The target was a DUF1311 domain-containing protein from Rhizobium.

Target sequence: MRIVILALGIAATISSEAPTAEPDHWQKMYLSCLSADVIVNAHRSCIPPSDLFVAAESECKGSLRLADQEIEMRHALDGAKRLARTEAWRSEVEEYRKRVIAMAVEVQINKRHCP

Starting nanobody: QVQLVESGGGLVQAGGSLRLSCAASGLTSRIFTMAWFRRAPGKEREFVAAIEVYFGFTYYADSVKGRFTISRDHAKNTVSLQMNSLRPEDTAVYYCAAKLLSSNFDMTDENDIDYWGQGTRVTVSA

Folding the sequences together gives this model.
Amino acid sequence: MRIVILALGIAATISSEAPTAEPDHWQKMYLSCLSADVIVNAHRSCIPPSDLFVAAESECKGSLRLADQEIEMRHALDGAKRLARTEAWRSEVEEYRKRVIAMAVEVQINKRHCP
Amino acid sequence: QVQLVESGGGLVQAGGSLRLSCAASGLTSRIFTMAWFRRAPGKEREFVAAIEVYFGFTYYADSVKGRFTISRDHAKNTVSLQMNSLRPEDTAVYYCAAKLLSSNFDMTDENDIDYWGQGTRVTVSA
């Protein structure tokens, strides 16, 4: 995938051709593990979603270790690039945490009728 | 109690394109992942692509990355596989698969799949 460069009123290439913004394989697996674990348990209880997320972190730590190893191996010879990717990865996880918690709240209010 | 029905298979020349579709019916509200696997003659069934329904994350086998695109139509409970730049080695029976919401989460492992379609044949001639 190639592009994008500076977009001077050109949006057609924002997602098509550049280095993709998509997370690496194990990063996606970790995020998916978190969402699956939280949502499954939101359907089963009224435990606060933030607590469900903490439990999911424990359940999914295997995928997190593989995601961290993937960053380490991909940038083994470039410590500055490795650090930058690690910091970006942590930020991505925080954004997905917010979204997963919001989804769990929706499940608990609308499907389980939690107070 | 999920049924999966594939369509769109056929004969195509190398370099060509095909689009497979998979319609899910039954108790579909608990589907977490929809995926495509394939079995080439004389080989084990292998993972091709998957899409997760909450965030829309997509996953691809290395052999198809950049050539195949998985997408989902939530309103119709269908998933599609757009296959471009087809090669003779893409010849296989393609299976739609669904994984229900659970904490067990390895969508690339066929043993973790809850439901399978009957398959649709794709033949890529030289």

Every structure and binding outcome described here was computed, and none was measured experimentally.

In trial 1, Asp106 to Ser was predicted to weaken binding relative to the parent, the best design at that point. This CDR3 aspartate had only grazed target Met29, and the variant could not be placed reliably on the target. So light a contact did not explain the loss.

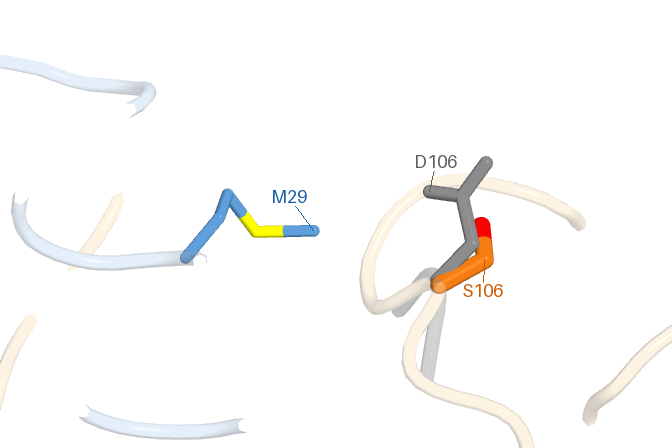
Asp106 to Ser, overlaid on the parent's pose, with the old side chain gray, the new one orange and target Met29 blue. Each close-up shows one of several predicted models, with close polar atoms joined by dashes; the discussion ignores those that don't recur across predictions.

The Tyr59 to Arg variant of trial 2 performed worse than the parent in the predictions. In CDR2, Tyr59 had rested against target Lys28 and Met29 while hydrogen bonding to the Lys28 backbone and to Ser32. The variant had no dependable model, but a flexible, positive side chain beside a lysine was probably a poor substitute for the ring.

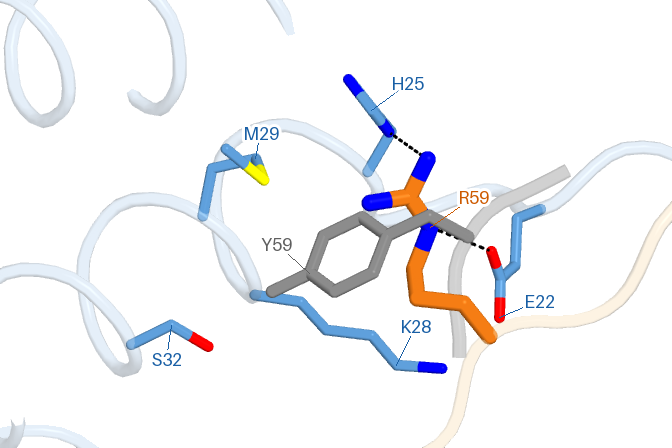
Tyr59 to Arg, with target Glu22, His25, Lys28, Met29 and Ser32.

In trial 3, the Phe105 to Tyr variant was expected to bind less well. The CDR3 phenylalanine had lain against target Ser32 and Cys33, whereas the tyrosine's position was uncertain. Its added hydroxyl may have been hard to fit so close to the target helix.

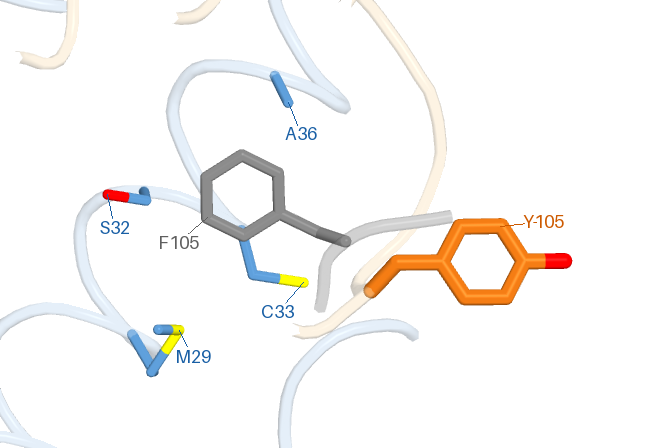
Phe105 to Tyr, with target Met29, Ser32, Cys33 and Ala36.

Trial 4, Phe55 to Thr, was predicted to weaken binding. This CDR2 ring had contacted target Ser35, Tyr96, Arg99, Val100 and Met103. No clear binding arrangement emerged with threonine, which was probably too short and polar to cover that largely hydrophobic patch.

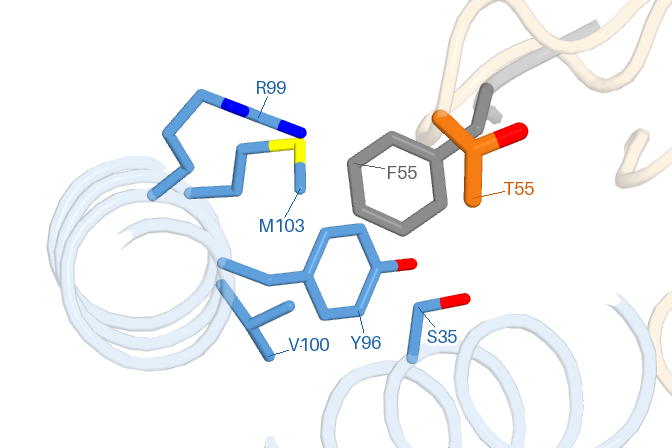
Phe55 to Thr, with target Ser35, Tyr96, Arg99, Val100 and Met103.

Trial 5 combined Tyr59 to Gly with Ser103 to Met and fared worse than the parent in the calculations, leaving the complex poorly defined. Glycine removed the side chain that had engaged target Lys28, Met29 and Ser32, while Ser103 in CDR3 had merely brushed target Asp37 and Val40. Losing the tyrosine seemed costly, but neither edit was tested alone.

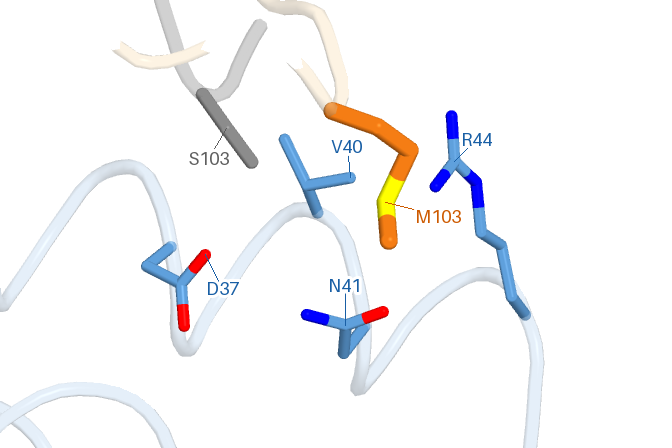
Ser103 to Met, overlaid on the parent's pose, with target Asp37, Val40, Asn41 and Arg44.

The Tyr59 to Met variant of trial 6 was modelled as a weaker binder, with no trustworthy placement. Methionine offered hydrophobic bulk but no hydroxyl for the bonds to target Lys28 and Ser32. Together with the arginine result, this suggested that the site favored a ring with a polar tip.

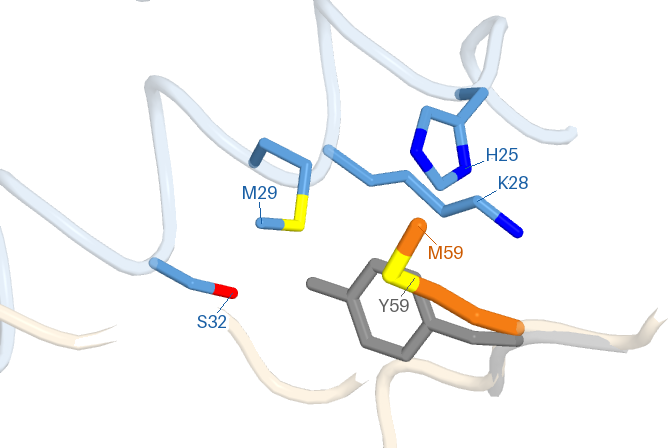
Tyr59 to Met, overlaid on the parent's pose, with target His25, Lys28, Met29 and Ser32.

In trial 7, Phe55 to Tyr together with Ser103 to Thr was predicted to weaken binding. One edit added a hydroxyl to the ring facing target Tyr96 and Val100, and the other a methyl group near target Asp37 and Val40. The new contacts were unresolved, and the two effects could not be separated.

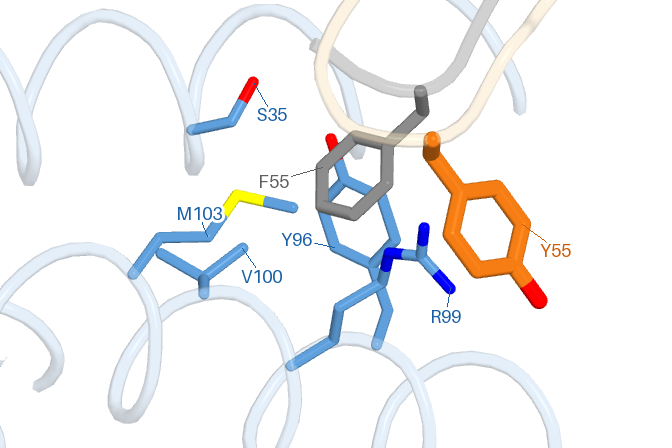
Phe55 to Tyr, with target Ser35, Tyr96, Arg99, Val100 and Met103.

Trial 8 paired Phe57 to Ile with Phe105 to Pro and outperformed the parent in the predictions. In CDR2, Ile57 kept the contacts with target Lys28 and Leu31 but gave up Tyr96. Pro105 retained target Ser32 and Cys33 and also reached Met29. Smaller nonpolar side chains may have let the loops settle more closely, although neither edit could be credited alone. Both were carried forward, and this variant replaced the starting design as parent.

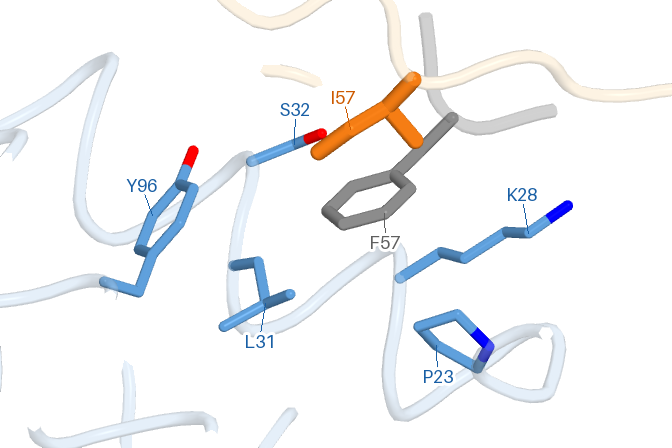
Phe57 to Ile, with target Pro23, Lys28, Leu31, Ser32 and Tyr96.

The Leu101 to Tyr variant of trial 9 was expected to bind far less well than the new parent. The CDR3 leucine had nestled against target Ile39 and Val40, a natural match of aliphatic side chains. Tyrosine gave no reliable complex, perhaps because its rigid ring was too large.

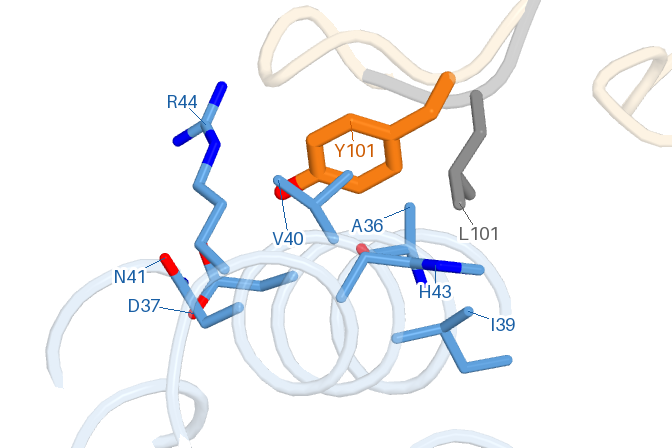
Leu101 to Tyr, overlaid on the parent's pose, with target residues including Ala36, Ile39 and Val40.

In trial 10, Leu101 to Trp was predicted to weaken binding greatly. The leucine's contacts with target Ile39 and Val40 again gave way to an uncertain arrangement. Since tryptophan is also hydrophobic, size and shape probably mattered here.

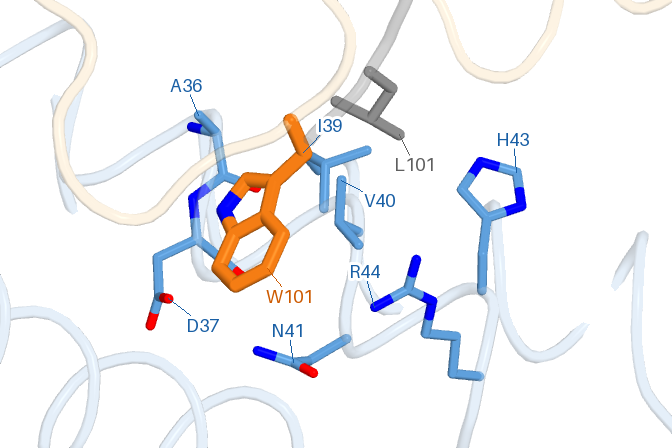
Leu101 to Trp, with target residues including Ala36, Ile39, Val40 and His43.

Trial 11, Tyr54 to Phe with Ser102 to Thr, did worse than the parent in the calculations. Tyr54 in CDR2 had leaned on target Ile39 and Met103, and Ser102 in CDR3 had skimmed target Ala36 and Val40. The variant could not be positioned with confidence, and the old contacts did not show whether the lost hydroxyl or the added methyl mattered.

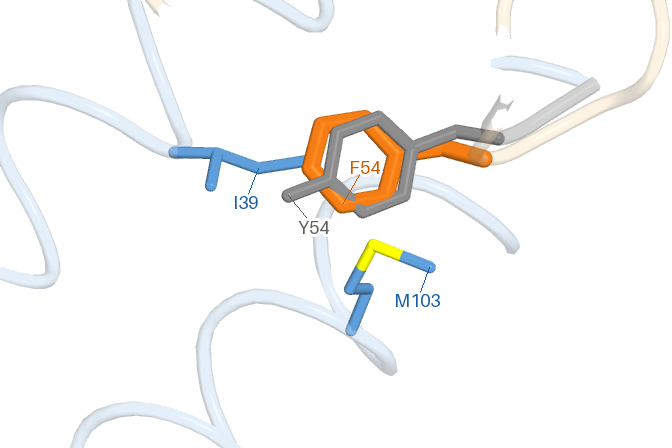
Tyr54 to Phe, with target Ile39 and Met103.

In trial 12, the variant carrying Phe55 to Ile and Pro105 to Asn was modelled as a much weaker binder, without a settled geometry. It lacked the ring that had met target Ser35, Tyr96, Arg99 and Val100, and had a polar amide where proline had touched target Met29, Ser32 and Cys33. Either change could have disturbed the packing.

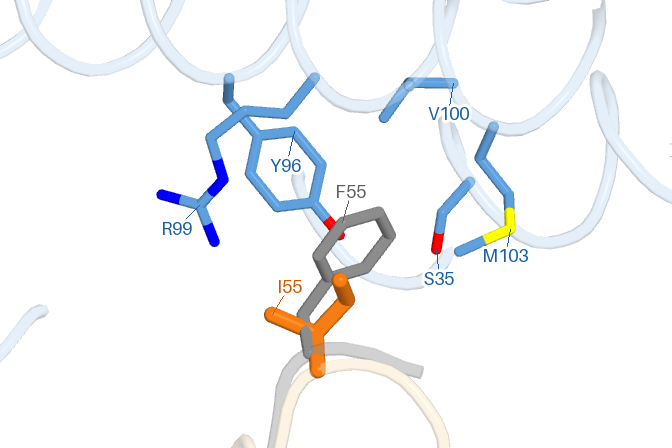
Phe55 to Ile, overlaid on the parent's pose, with target Ser35, Tyr96, Arg99, Val100 and Met103.

Trial 13, Ser102 to Leu, was predicted to weaken binding sharply. Serine had made only glancing contact with target Ala36 and Val40, and the leucine's contacts could not be established. There may have been little room for a larger residue, or the loop's shape may have depended on serine.

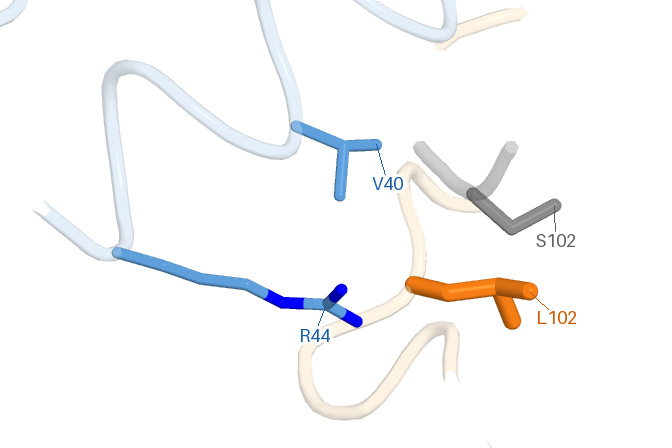
Ser102 to Leu, overlaid on the parent's pose, with target Val40 and Arg44.

In trial 14, Phe55 to Tyr, now on its own, performed far worse than the parent in the predictions and yielded no convincing complex. Phenylalanine had fitted among target Ser35, Tyr96, Arg99 and Val100. The extra hydroxyl may have crowded this site or been buried without a hydrogen-bonding partner.

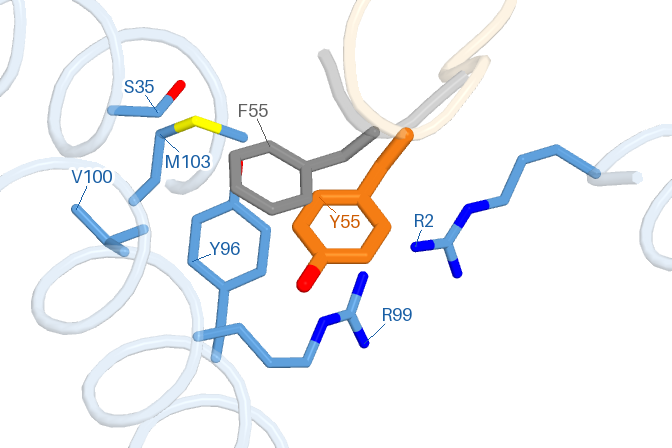
Phe55 to Tyr, overlaid on the parent's pose, with target residues including Ser35, Tyr96, Arg99 and Val100.

The Thr33 to Ala variant of trial 15 was expected to bind better, and it became the parent. Neither residue at this CDR1 position made a lasting contact with the target, but binder Tyr59 gained a hydrogen bond to the backbone of target Met29. The benefit was presumably indirect, with the smaller side chain allowing neighboring loops to adjust.

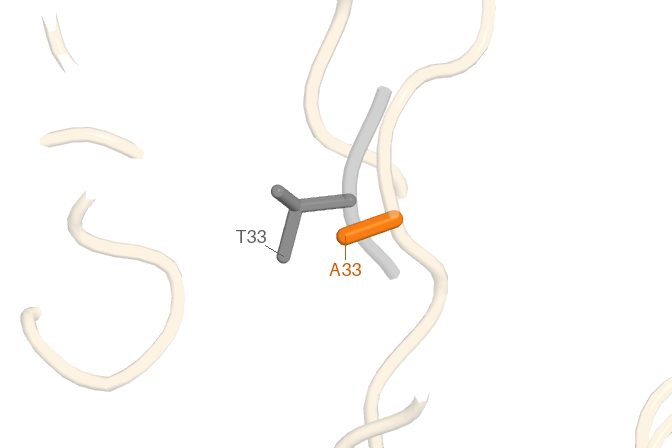
Thr33 to Ala, with no target residue near enough to be drawn.

In trial 16, Pro105 to Val was predicted to strengthen binding and was carried forward. Valine kept the contact with target Ser32 and exchanged Met29 and Cys33 for Ala36, while binder Asn104 gained a hydrogen bond to target Glu59. Releasing proline's backbone constraint may have repositioned CDR3 while preserving a compact nonpolar contact.

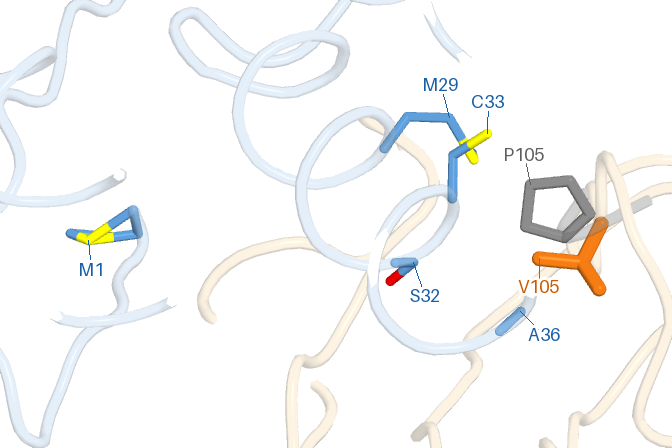
Pro105 to Val, with target residues including Met29, Ser32, Cys33 and Ala36.

The Phe55 to Met variant of trial 17 fared far worse than the parent in the calculations. Methionine still reached target Tyr96, Arg99 and Val100, but not Ser35 or Met103. Elsewhere, binder Tyr59 and Ser103 lost their respective hydrogen bonds to the target's Met29 backbone and Asp37, and binder Val105 parted from target Ala36. The phenyl ring therefore seemed to help seat the whole interface.

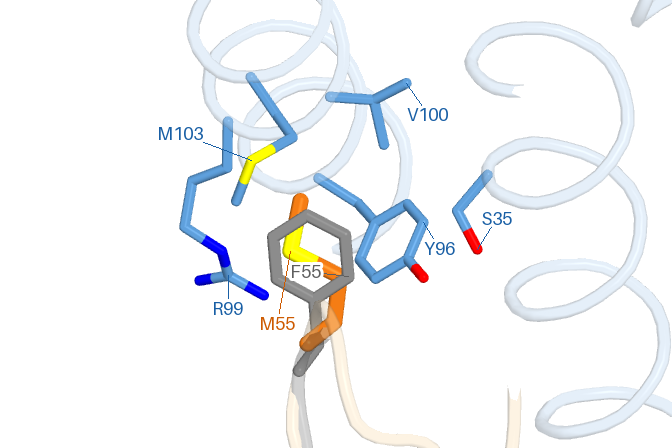
Phe55 to Met, with target Ser35, Tyr96, Arg99, Val100 and Met103.

In trial 18, the Asp109 to Ser variant was expected to bind less well. Neither side chain touched the target consistently, yet the hydrogen bonds from binder Ser103 to target Asp37 and from binder Asn104 to target Glu59 disappeared. Asp109 may have supported the CDR3 conformation that presented those residues.

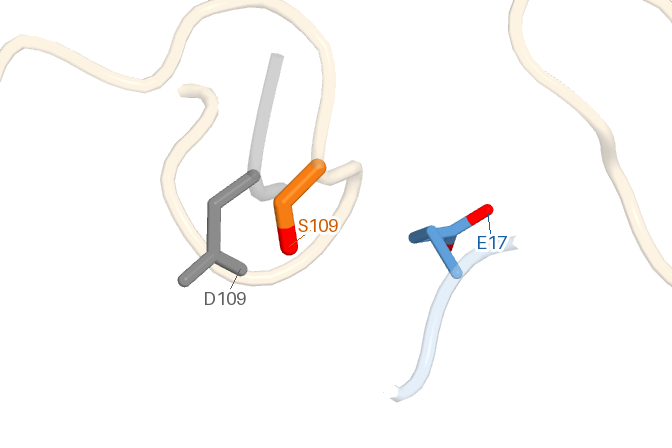
Asp109 to Ser, with target Glu17.

The best design overall was that of trial 16, which was predicted to bind far better than the starting nanobody. It carried Thr33 to Ala, Phe57 to Ile and, by way of proline, Phe105 to Val.

Final sequence: QVQLVESGGGLVQAGGSLRLSCAASGLTSRIFAMAWFRRAPGKEREFVAAIEVYFGITYYADSVKGRFTISRDHAKNTVSLQMNSLRPEDTAVYYCAAKLLSSNVDMTDENDIDYWGQGTRVTVSA

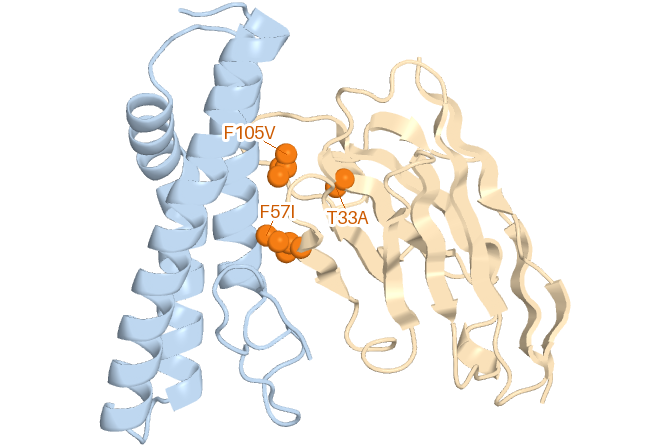
The final complex, with the target pale blue, the binder pale orange and the side chains that differ from the start as orange spheres.

Against this largely helical surface, the predictions favored two aromatic anchors in CDR2. Binder position 55 preferred phenylalanine against target Ser35, Tyr96, Arg99, Val100 and Met103, over smaller, more flexible or hydroxyl-bearing replacements. Position 59 preferred tyrosine, which combined packing and hydrogen bonding around target Lys28, Met29 and Ser32. Beside them, binder Tyr54 covered target Ile39 and Met103, and binder Ile57 met target Lys28 and Tyr96 in the final model.

In CDR3, the predictions favored modest aliphatic side chains, with Leu101 on target Ala36, Ile39 and Val40, and Val105 on target Ser32 and Ala36. The binder's polar Ser103 and Asn104 supplied hydrogen bonds to target Asp37 and Glu59. Binder Ala33 and Asp109 were preferred despite making no steady contact, probably for their effect on loop shape. The changes most strongly disfavored were large aromatics at binder position 101, leucine in place of the small Ser102, and replacement of Phe55.